# Editing a nanobody against acylphosphatase

The target was acylphosphatase, a small enzyme that hydrolyses acyl phosphates, and the binder was a 118-residue nanobody. All structures and binding outcomes here were computed, not measured.

Target sequence: MQRVQILVSGKVQMVFFRVYTQKFARELSDVSGYVRNLPDGRVEILAEGSKESLAKLVNWAQKKGSPGSRVTKTDVKWNEIKIREYSDFQITY

Starting nanobody, numbered sequentially along its chain: QVQLQESGGGLVQAGGSLRLSCAASAANLTIDLMGWYRQAPGKERAAAAAAMPSGLADAADSVKGRFTISRDNAKNTVYLQMNSLKPEDTAVYYCAATTRERPSTLYWGQGTQVTVSS

Backbone model:
Amino acid sequence: MQRVQILVSGKVQMVFFRVYTQKFARELSDVSGYVRNLPDGRVEILAEGSKESLAKLVNWAQKKGSPGSRVTKTDVKWNEIKIREYSDFQITY
Amino acid sequence: QVQLQESGGGLVQAGGSLRLSCAASAANLTIDLMGWYRQAPGKERAAAAAAMPSGLADAADSVKGRFTISRDNAKNTVYLQMNSLKPEDTAVYYCAATTRERPSTLYWGQGTQVTVSS
């Protein structure tokens, strides 16, 4: 089981990026974690699940995002994990 | 084609409340996200609050706790309850919607003016 941290840069706050992330993550069925706005203008996604599902989430963040967003950079870090820390996928603050 | 009909804007004193509504109609399209953007004078149009048909919702950090979004899926209608209004909430509020068939396209209403006097 994998954990991924995605730091998303660009026009990504004030465009409903968090609710679209939550929607997409919940459609993957095996993904838990959180999405939040960072004070520096980036969006942080921290997600746990299968490598296949998390790769889909990373690709969505890199290539699509929310309708009003413009993603200019993603910083992606992967870790192998044995135990989940999150039971669902939530917007946090 | 998606059509959005907004109502409920106006002039209110600081500390007051307003309720906006927006009804969507679409032929052969499934309405997905519905919500509100706002544009203050001299600023870019920015997200205020929105909800998905599932009940997933979010609001801008600057209005969280003061604005509450609700949605009636049967009527394709979204409501924005705006409480504890501040002069900085003065803006044109635009209803916005997406569809499942064209998820990258935002559809817009005509906008309704909200003016909060001190």
């Amino acid at each position: 089981m994998q954990r991924v941290q995605i730091l998303v840069s660009g026009k990504v706050q004030m465009v409903f990026f968090r609710v679209y992330t939550q929607k997409f993550a919940r459609e993957l069925s095996d993904v838990s974690g959180y999405v939040r706005n960072l004070p520096d203008g980036r969006v942080e996604i921290l997600a746990e699940g299968s490598k296949e599902s998390l790769a889909k989430l990373v690709n969505w963040a890199q290539k699509k995002g929310s309708p009003g967003s413009r993603v200019t950079k993603t910083d992606v870090k992967w870790n192998e994990i044995k135990i989940r820390e999150y039971s669902d996928f939530q917007i946090t603050y | 084609q998606v059509q959005l009909q907004e109502s409920g804007g106006g002039l209110v004193q600081a500390g007051g409340s307003l309720r906006l509504s927006c009804a969507a109609s679409a032929a052969n399209l499934t309405i997905d996200l519905m919500g509100w953007y706002r544009q203050a004078p001299g600023k870019e149009r920015a997200a205020a609050a929105a909800a998905m048909p599932s009940g997933l919702a979010d609001a801008a950090d600057s209005v969280k706790g003061r604005f509450t979004i609700s949605r009636d899926n049967a009527k394709n209608t979204v409501y924005l309850q705006m409480n504890s209004l501040k002069p900085e909430d003065t803006a044109v509020y635009y209803c916005a919607a997406t569809t499942r068939e064209r998820p990258s396209t935002l559809y817009w209403g005509q906008g309704t003016q909200v003016t909060v006097s001190s």

The starting design met a target helix and neighbouring loops with its framework as well as its CDRs. Framework residues Ala46, Ala47 and Ala60 lay against the target's Met14, with Ala47 also making a backbone hydrogen bond to it. The binder's Tyr37, Ala47 and Ala50 gathered around the target's Phe16.

Along the helix, the binder's Leu33, Met52 and Leu56 covered a stretch from Tyr20 to Arg26. Salt bridges joined binder Asp32 to target Lys23, binder Glu44 to target Lys11, and binder Asp58 and Asp61 to target Arg18. In CDR3, Thr98 hydrogen-bonded to the target's Tyr20, and Leu106 rested on its Pro67.

Each design below was made from, and compared with, the best one so far, called the parent.

## L56F

The predicted binding outcome for L56F, relative to the parent, was a loss. In CDR2, Leu56 had lain against the target's Gln22, Lys23 and Arg26. Phenylalanine kept Gln22 and Arg26 but left Lys23, while the binder's Met52 picked up target Val19. A rigid ring may fit these long polar side chains less well than leucine does.

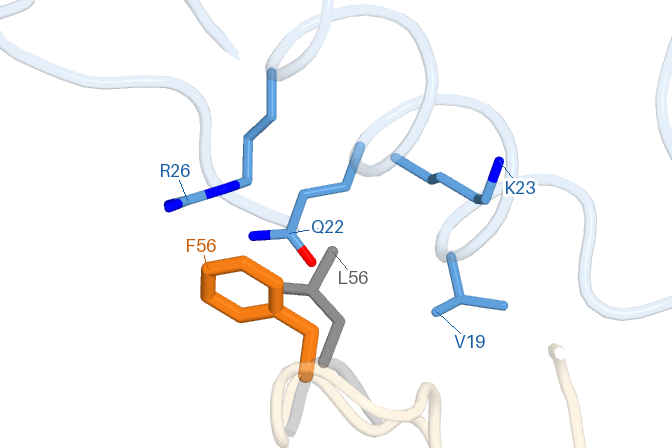
L56F beside target Val19, Gln22, Lys23 and Arg26, with the old side chain gray, the new one orange and target residues blue. Dashes in these pictures mark polar contacts in a single prediction; the discussion ignores those that don't recur across predictions.

## D32Y + L33K + L106A

Where D32Y + L33K + L106A was made, predicted affinity fell steeply. The complex could not be placed reliably, so the new contacts are unknown. The edits removed the charge paired with target Lys23, put a charge where leucine had met target Tyr20, and shortened the side chain on target Pro67. Any of these could have mattered.

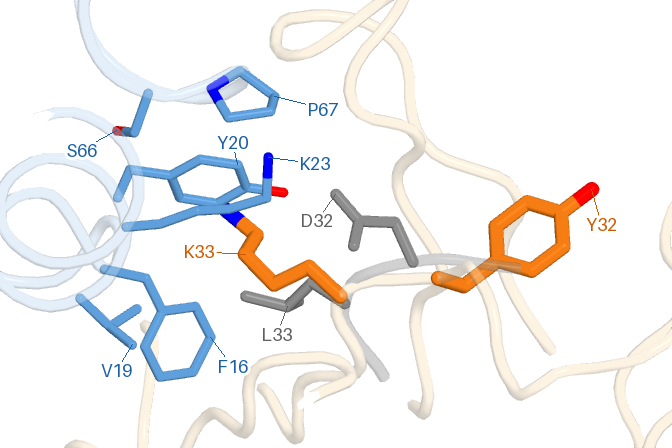
L33K and D32Y, overlaid on the parent's pose, near target Phe16, Tyr20 and Lys23.

## L29F + R100K + L106Y

The L29F + R100K + L106Y design was expected to bind more tightly than the parent. Binder positions 29 and 100 had no lasting contact with the target before or after. Tyr106 took over leucine's place on target Pro67, and the binder's Met52 gained target Val19. Aromatic rings often stack well on proline, which makes Tyr106 a plausible contributor, although it was not tested alone. All three edits were carried forward.

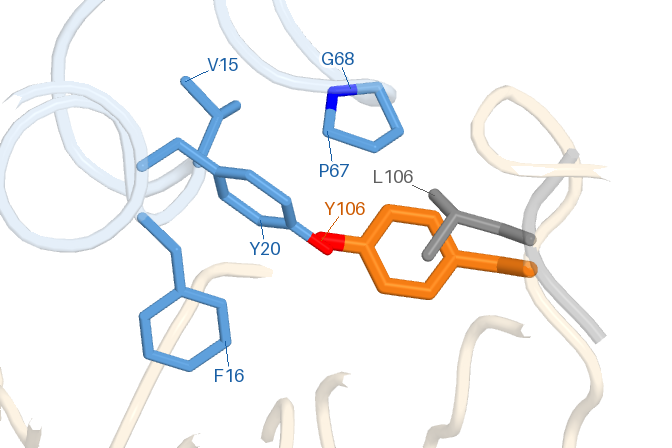
L106Y among target Phe16, Tyr20, Pro67 and Gly68.

## A50V

For A50V, the computed outcome was a large loss. Valine still touched the target's Phe16, as alanine had in CDR2. Elsewhere, however, binder Asp32 lost its salt bridge to Lys23, and binder Ala46 and Ala47 lost their packing and backbone hydrogen bond, respectively, with Met14. The extra bulk probably pushed the two surfaces out of register.

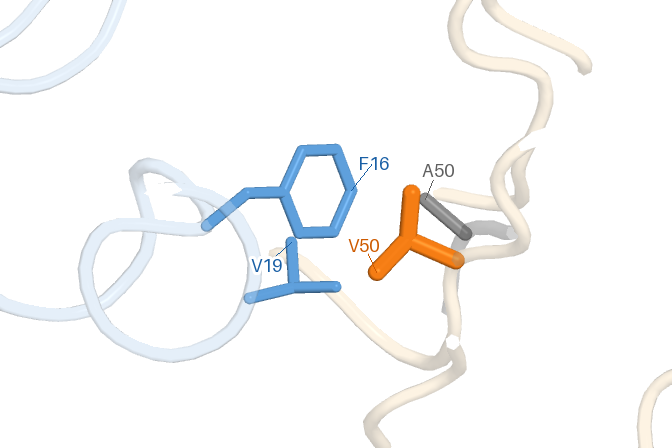
A50V next to target Phe16 and Val19.

## M52F

With M52F, predicted affinity climbed. The new CDR2 phenylalanine touched the same target residues as methionine: Val19, Tyr20 and Lys23. A broad, flat ring may cover this patch of helix more fully, with an aromatic partner in Tyr20. The gain came even though the binder's Thr98 lost its hydrogen bond to that tyrosine. Phe52 joined the parent.

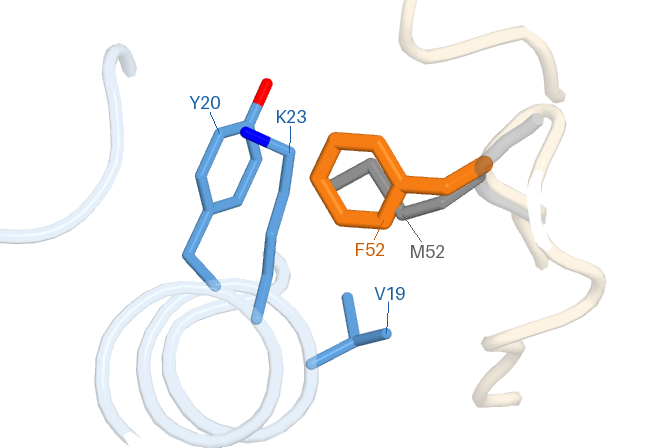
M52F against target Val19, Tyr20 and Lys23.

## A50F + F52I + S104F

The A50F + F52I + S104F design was predicted to bind far more weakly than the parent. No dependable pose emerged. The edits placed a large ring in alanine's spot against target Phe16, removed the ring on the helix, and enlarged a CDR3 serine that had only grazed target Pro67. Crowding at position 50 would fit the A50V result, but the effects were not separable.

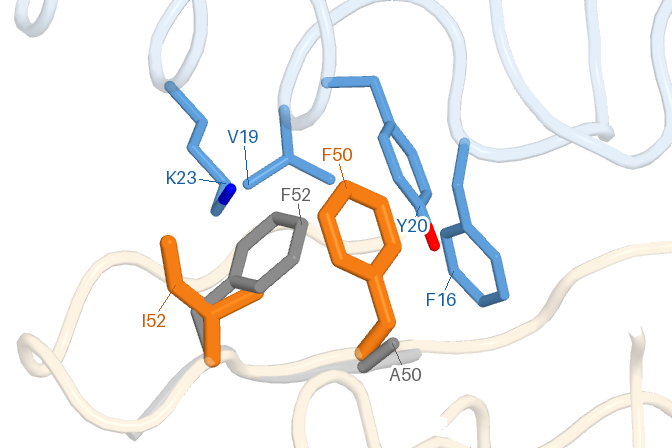
F52I and A50F, overlaid on the parent's pose, with target Phe16, Val19, Tyr20 and Lys23.

## L33M + A50S + D58P

The modelled outcome for L33M + A50S + D58P was a heavy loss, again without a trustworthy pose. In the parent, Asp58 had paired with target Arg18, hydrogen-bonded to Tyr93, and touched Val19 and Ile91. Proline offers neither the charge nor that side-chain hydrogen bond. Serine also brought a polar group toward target Phe16, and methionine replaced the leucine on Tyr20, so no single edit could be blamed.

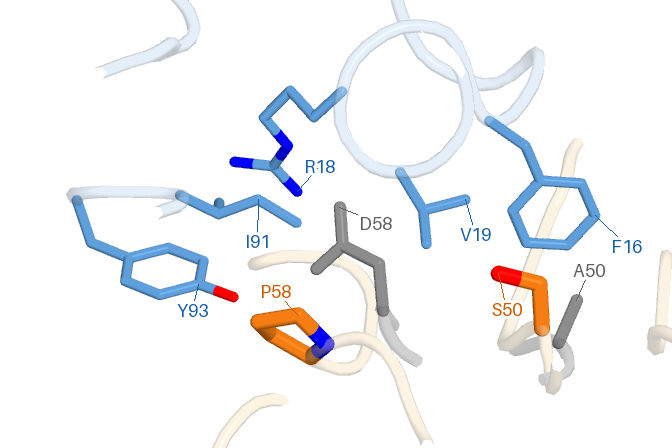
D58P and A50S, overlaid on the parent's pose, near target Phe16, Arg18, Ile91 and Tyr93.

## A57F

Where A57F was made, predicted affinity was preserved. Alanine and phenylalanine at this CDR2 position both only brushed the target's Val19 and Ile91. The ring apparently found room but little surface to bury, and the parent kept Ala57.

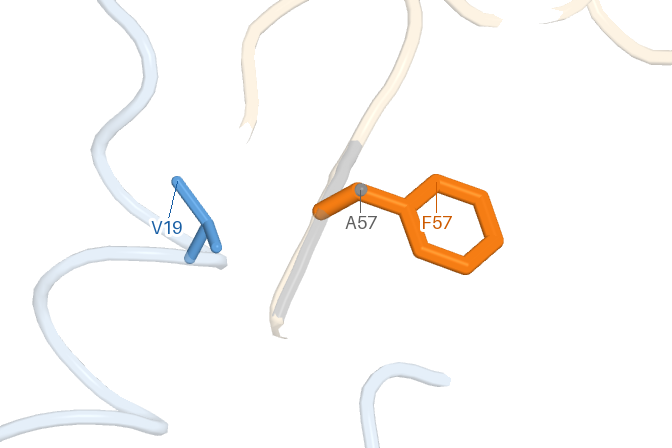
A57F near target Val19.

## F52L + T98S + S104M

The F52L + T98S + S104M design was expected to bind much less tightly than the parent. Leu52 held the target's Val19 and Lys23 but lost Tyr20. In CDR3, where the old side chains had made only glancing contact, Ser98 hydrogen-bonded to target Tyr20 and Met104 reached target Ser66. These additions may have been too little to offset the missing ring.

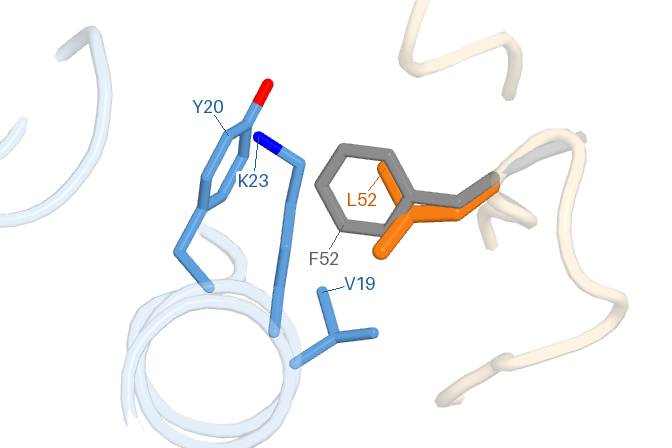
F52L facing target Val19, Tyr20 and Lys23.

## L33F

For L33F, the predicted outcome was a wash. The CDR1 leucine had touched the target's Tyr20, and phenylalanine reached Phe16 as well. The position seemed to accept either hydrophobic side chain, but the added contact brought no clear benefit, so Leu33 stayed.

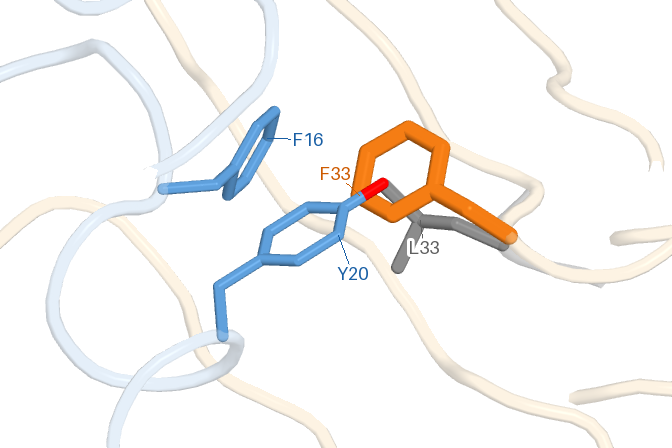
L33F beside target Phe16 and Tyr20.

## D32P + P53R + Y106W

With D32P + P53R + Y106W, computed affinity dropped sharply. Pro32 gave up the salt bridge to target Lys23, and Trp106 lay on target Phe16 in place of Pro67. Binder position 53 made no consistent contact with either side chain. Losing the charge pair or the proline contact could each have been costly.

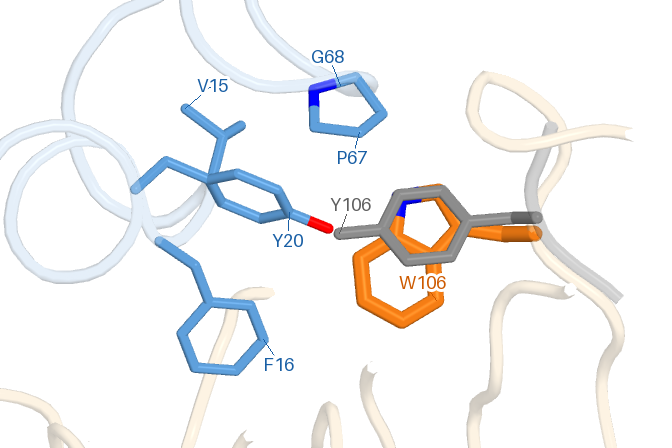
Y106W among target Val15, Phe16, Tyr20 and Pro67.

## F52L + L56G + D58E

The F52L + L56G + D58E design was predicted to bind far less well than the parent. Leu52 kept phenylalanine's partners, but Gly56 merely skimmed target Val19 and Gln22, giving up leucine's packing along the helix. The longer Glu58 retained the salt bridge to target Arg18 and reached Phe16 and the helix backbone, while leaving Ile91 and Tyr93.

The binder's Leu33 gained target Phe16, but its Ala46 and Ala47 lost contacts with target Met14 and Val15, including the backbone hydrogen bond. Together, the edits appear to have unsettled the framework's fit.

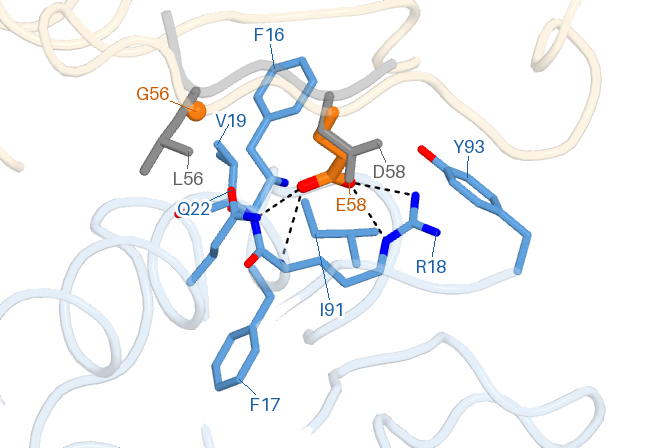
D58E and L56G with target Phe16, Arg18, Val19, Gln22, Ile91 and Tyr93.

## A50V with Phe52 in place

On this parent, the predicted outcome for A50V was again a large loss. This time no reliable pose was found. Having Phe52 nearby evidently did not make room for valine where alanine had met the target's Phe16.

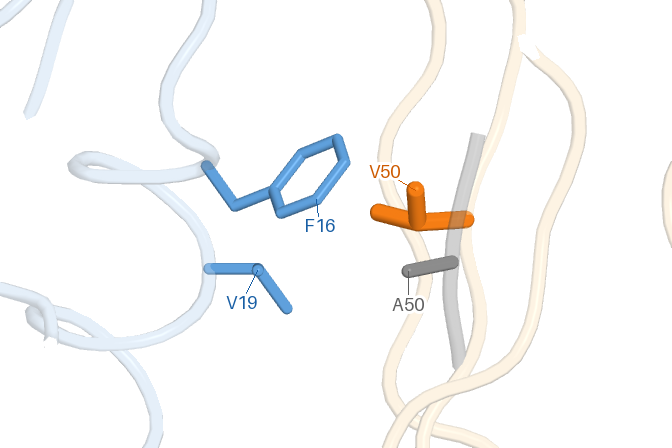
A50V alongside target Phe16 and Val19.

## A50I

Where A50I was made, modelled affinity fell a long way. The binder's placement was too uncertain to assign contacts. Isoleucine is branched like valine and larger still, supporting the inference that space beside the target's Phe16 was tight.

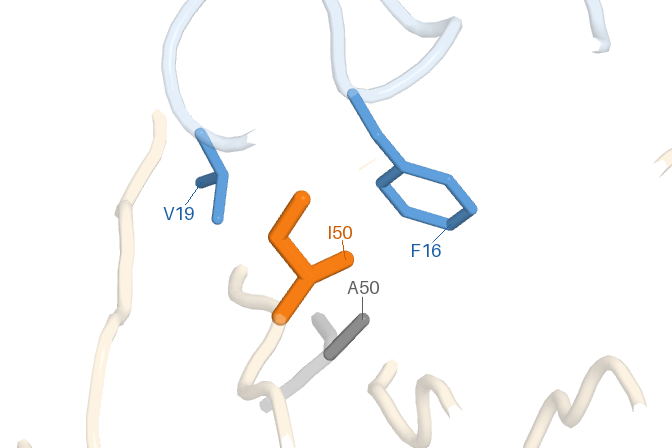
A50I near target Phe16 and Val19.

## D58N

The D58N design was expected to bind much more weakly than the parent. Asparagine kept the contacts with target Val19 and Ile91 and the hydrogen bond to Tyr93. The salt bridge to target Arg18 vanished, as did the backbone hydrogen bond from binder Ala59 to that arginine. Since asparagine is close to aspartate in shape, this single edit pointed to the negative charge as important.

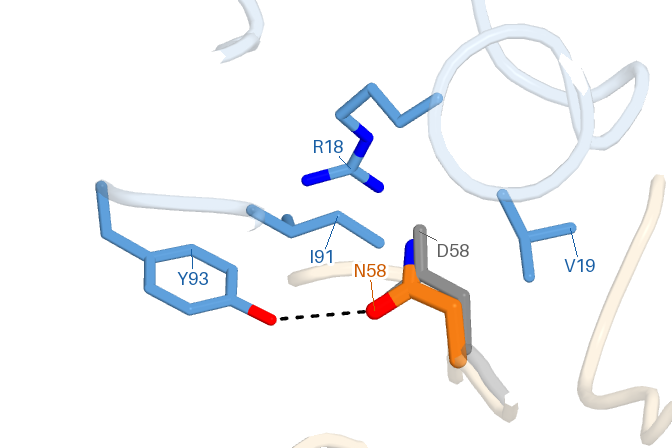
D58N with target Arg18, Val19, Ile91 and Tyr93.

## A59G + T98I + P103I

The computed outcome for A59G + T98I + P103I was a loss. Gly59 kept the backbone hydrogen bond to target Arg18. Ile98 settled on target Pro67, which threonine had only grazed, while Ile103 remained as marginal there as proline. The binder's Leu33 also gained target Phe16. These contacts did not explain the decline, though adding glycine and removing proline may have loosened the loops.

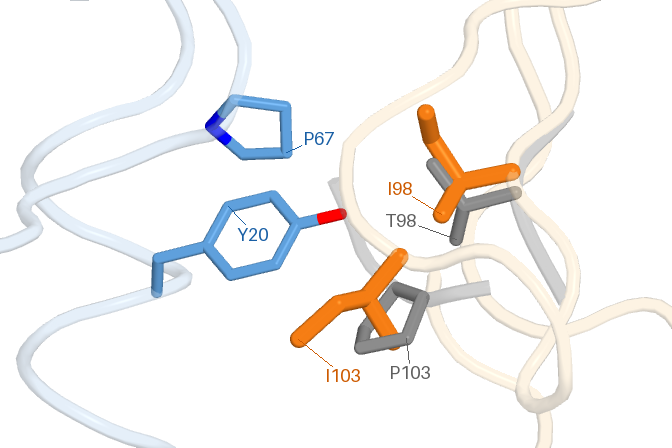
T98I and P103I near target Tyr20 and Pro67.

## F52I

With F52I alone, predicted affinity sank steeply. Isoleucine still touched the target's Val19, Tyr20 and Lys23, and binder Leu33 gained Phe16. However, binder Ala47 lost its backbone bond to Met14 and its contact with Val15, and binder Asp58 drew away from Val19. A compact, branched side chain may seat the helix differently from a flat ring.

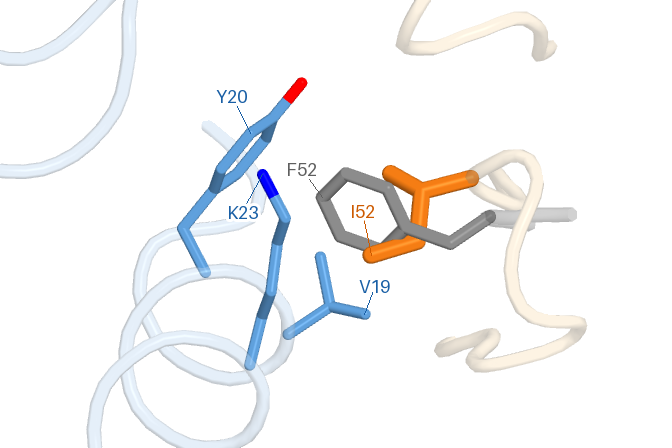
F52I facing target Val19, Tyr20 and Lys23.

## L56F with Phe52 in place

On this parent too, L56F was predicted to bind less tightly. Phenylalanine now retained all of leucine's target partners, Gln22, Lys23 and Arg26. The Lys23 contact lost earlier therefore could not explain both results, leaving a poorer fit of the ring as a possible reason.

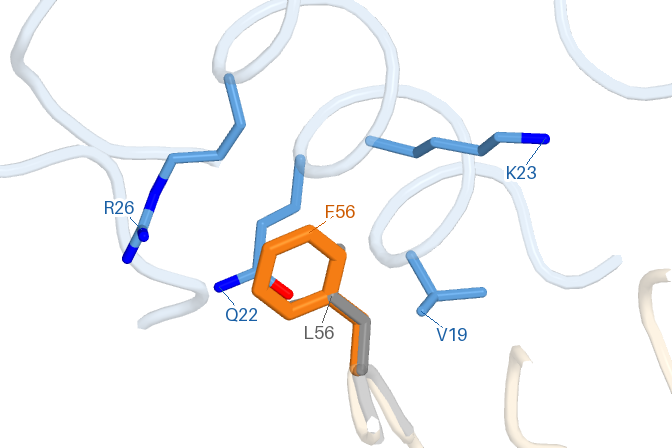
L56F against target Gln22, Lys23 and Arg26.

## F52L

The predicted outcome for F52L alone was a large loss. Leucine kept the target's Val19, Tyr20 and Lys23. Binder Ala47 lost Val15, but binder Leu33 gained Phe16, and binder Thr98 gained a hydrogen bond to Tyr20 and contact with Pro67. More contacts did not mean better predicted binding, perhaps because leucine could not match the ring's coverage.

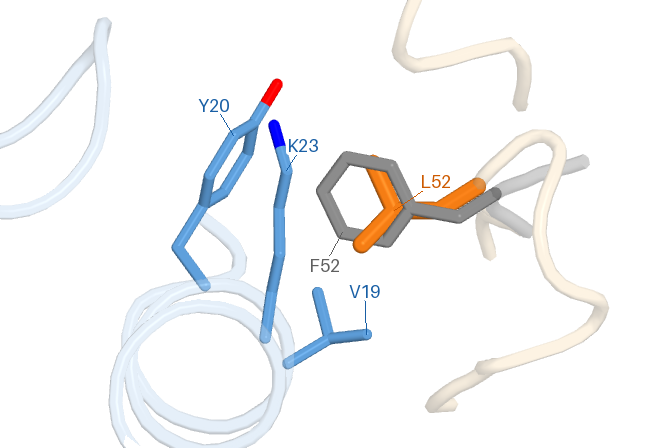
F52L beside target Val19, Tyr20 and Lys23.

## The resulting design

The best design overall carried L29F + M52F + R100K + L106Y. It had a confidently modelled interface and was predicted to bind far better than the starting nanobody.

Final sequence: QVQLQESGGGLVQAGGSLRLSCAASAANFTIDLMGWYRQAPGKERAAAAAAFPSGLADAADSVKGRFTISRDNAKNTVYLQMNSLKPEDTAVYYCAATTKERPSTYYWGQGTQVTVSS

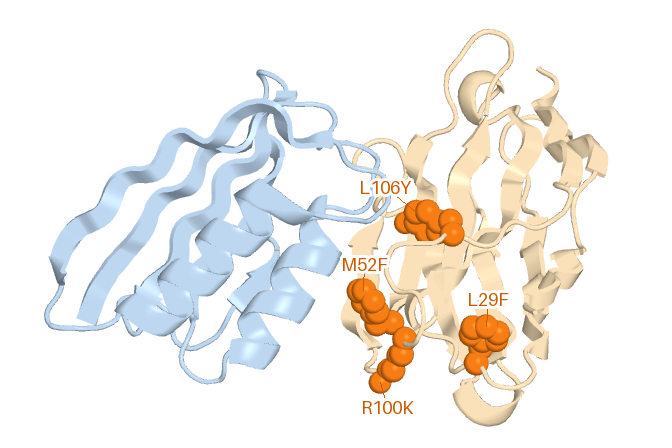
The final complex, with the target pale blue, the binder pale orange and side chains that differ from the start as orange spheres.

## What this target wants from a binder

The predictions favored an aromatic ring at binder position 52, against the target's Val19, Tyr20 and Lys23. Phenylalanine beat methionine, while leucine and isoleucine fell far short. They also favored a small alanine at 50 beside target Phe16, aspartate at 58 for target Arg18 and Tyr93, and leucine over phenylalanine at 56.

Binder Tyr106 on target Pro67 and binder Asp32 opposite target Lys23 looked worth keeping, although both positions were changed only in combination. Binder position 33 accepted leucine or phenylalanine, and a ring at 57 made little difference.

Above all, the predictions argued against adding bulk at 50, replacing the ring at 52 with an aliphatic side chain, or neutralizing 58. Designs that disturbed the framework's fit against target Met14 and Val15 also fared poorly, even when they gained contacts elsewhere.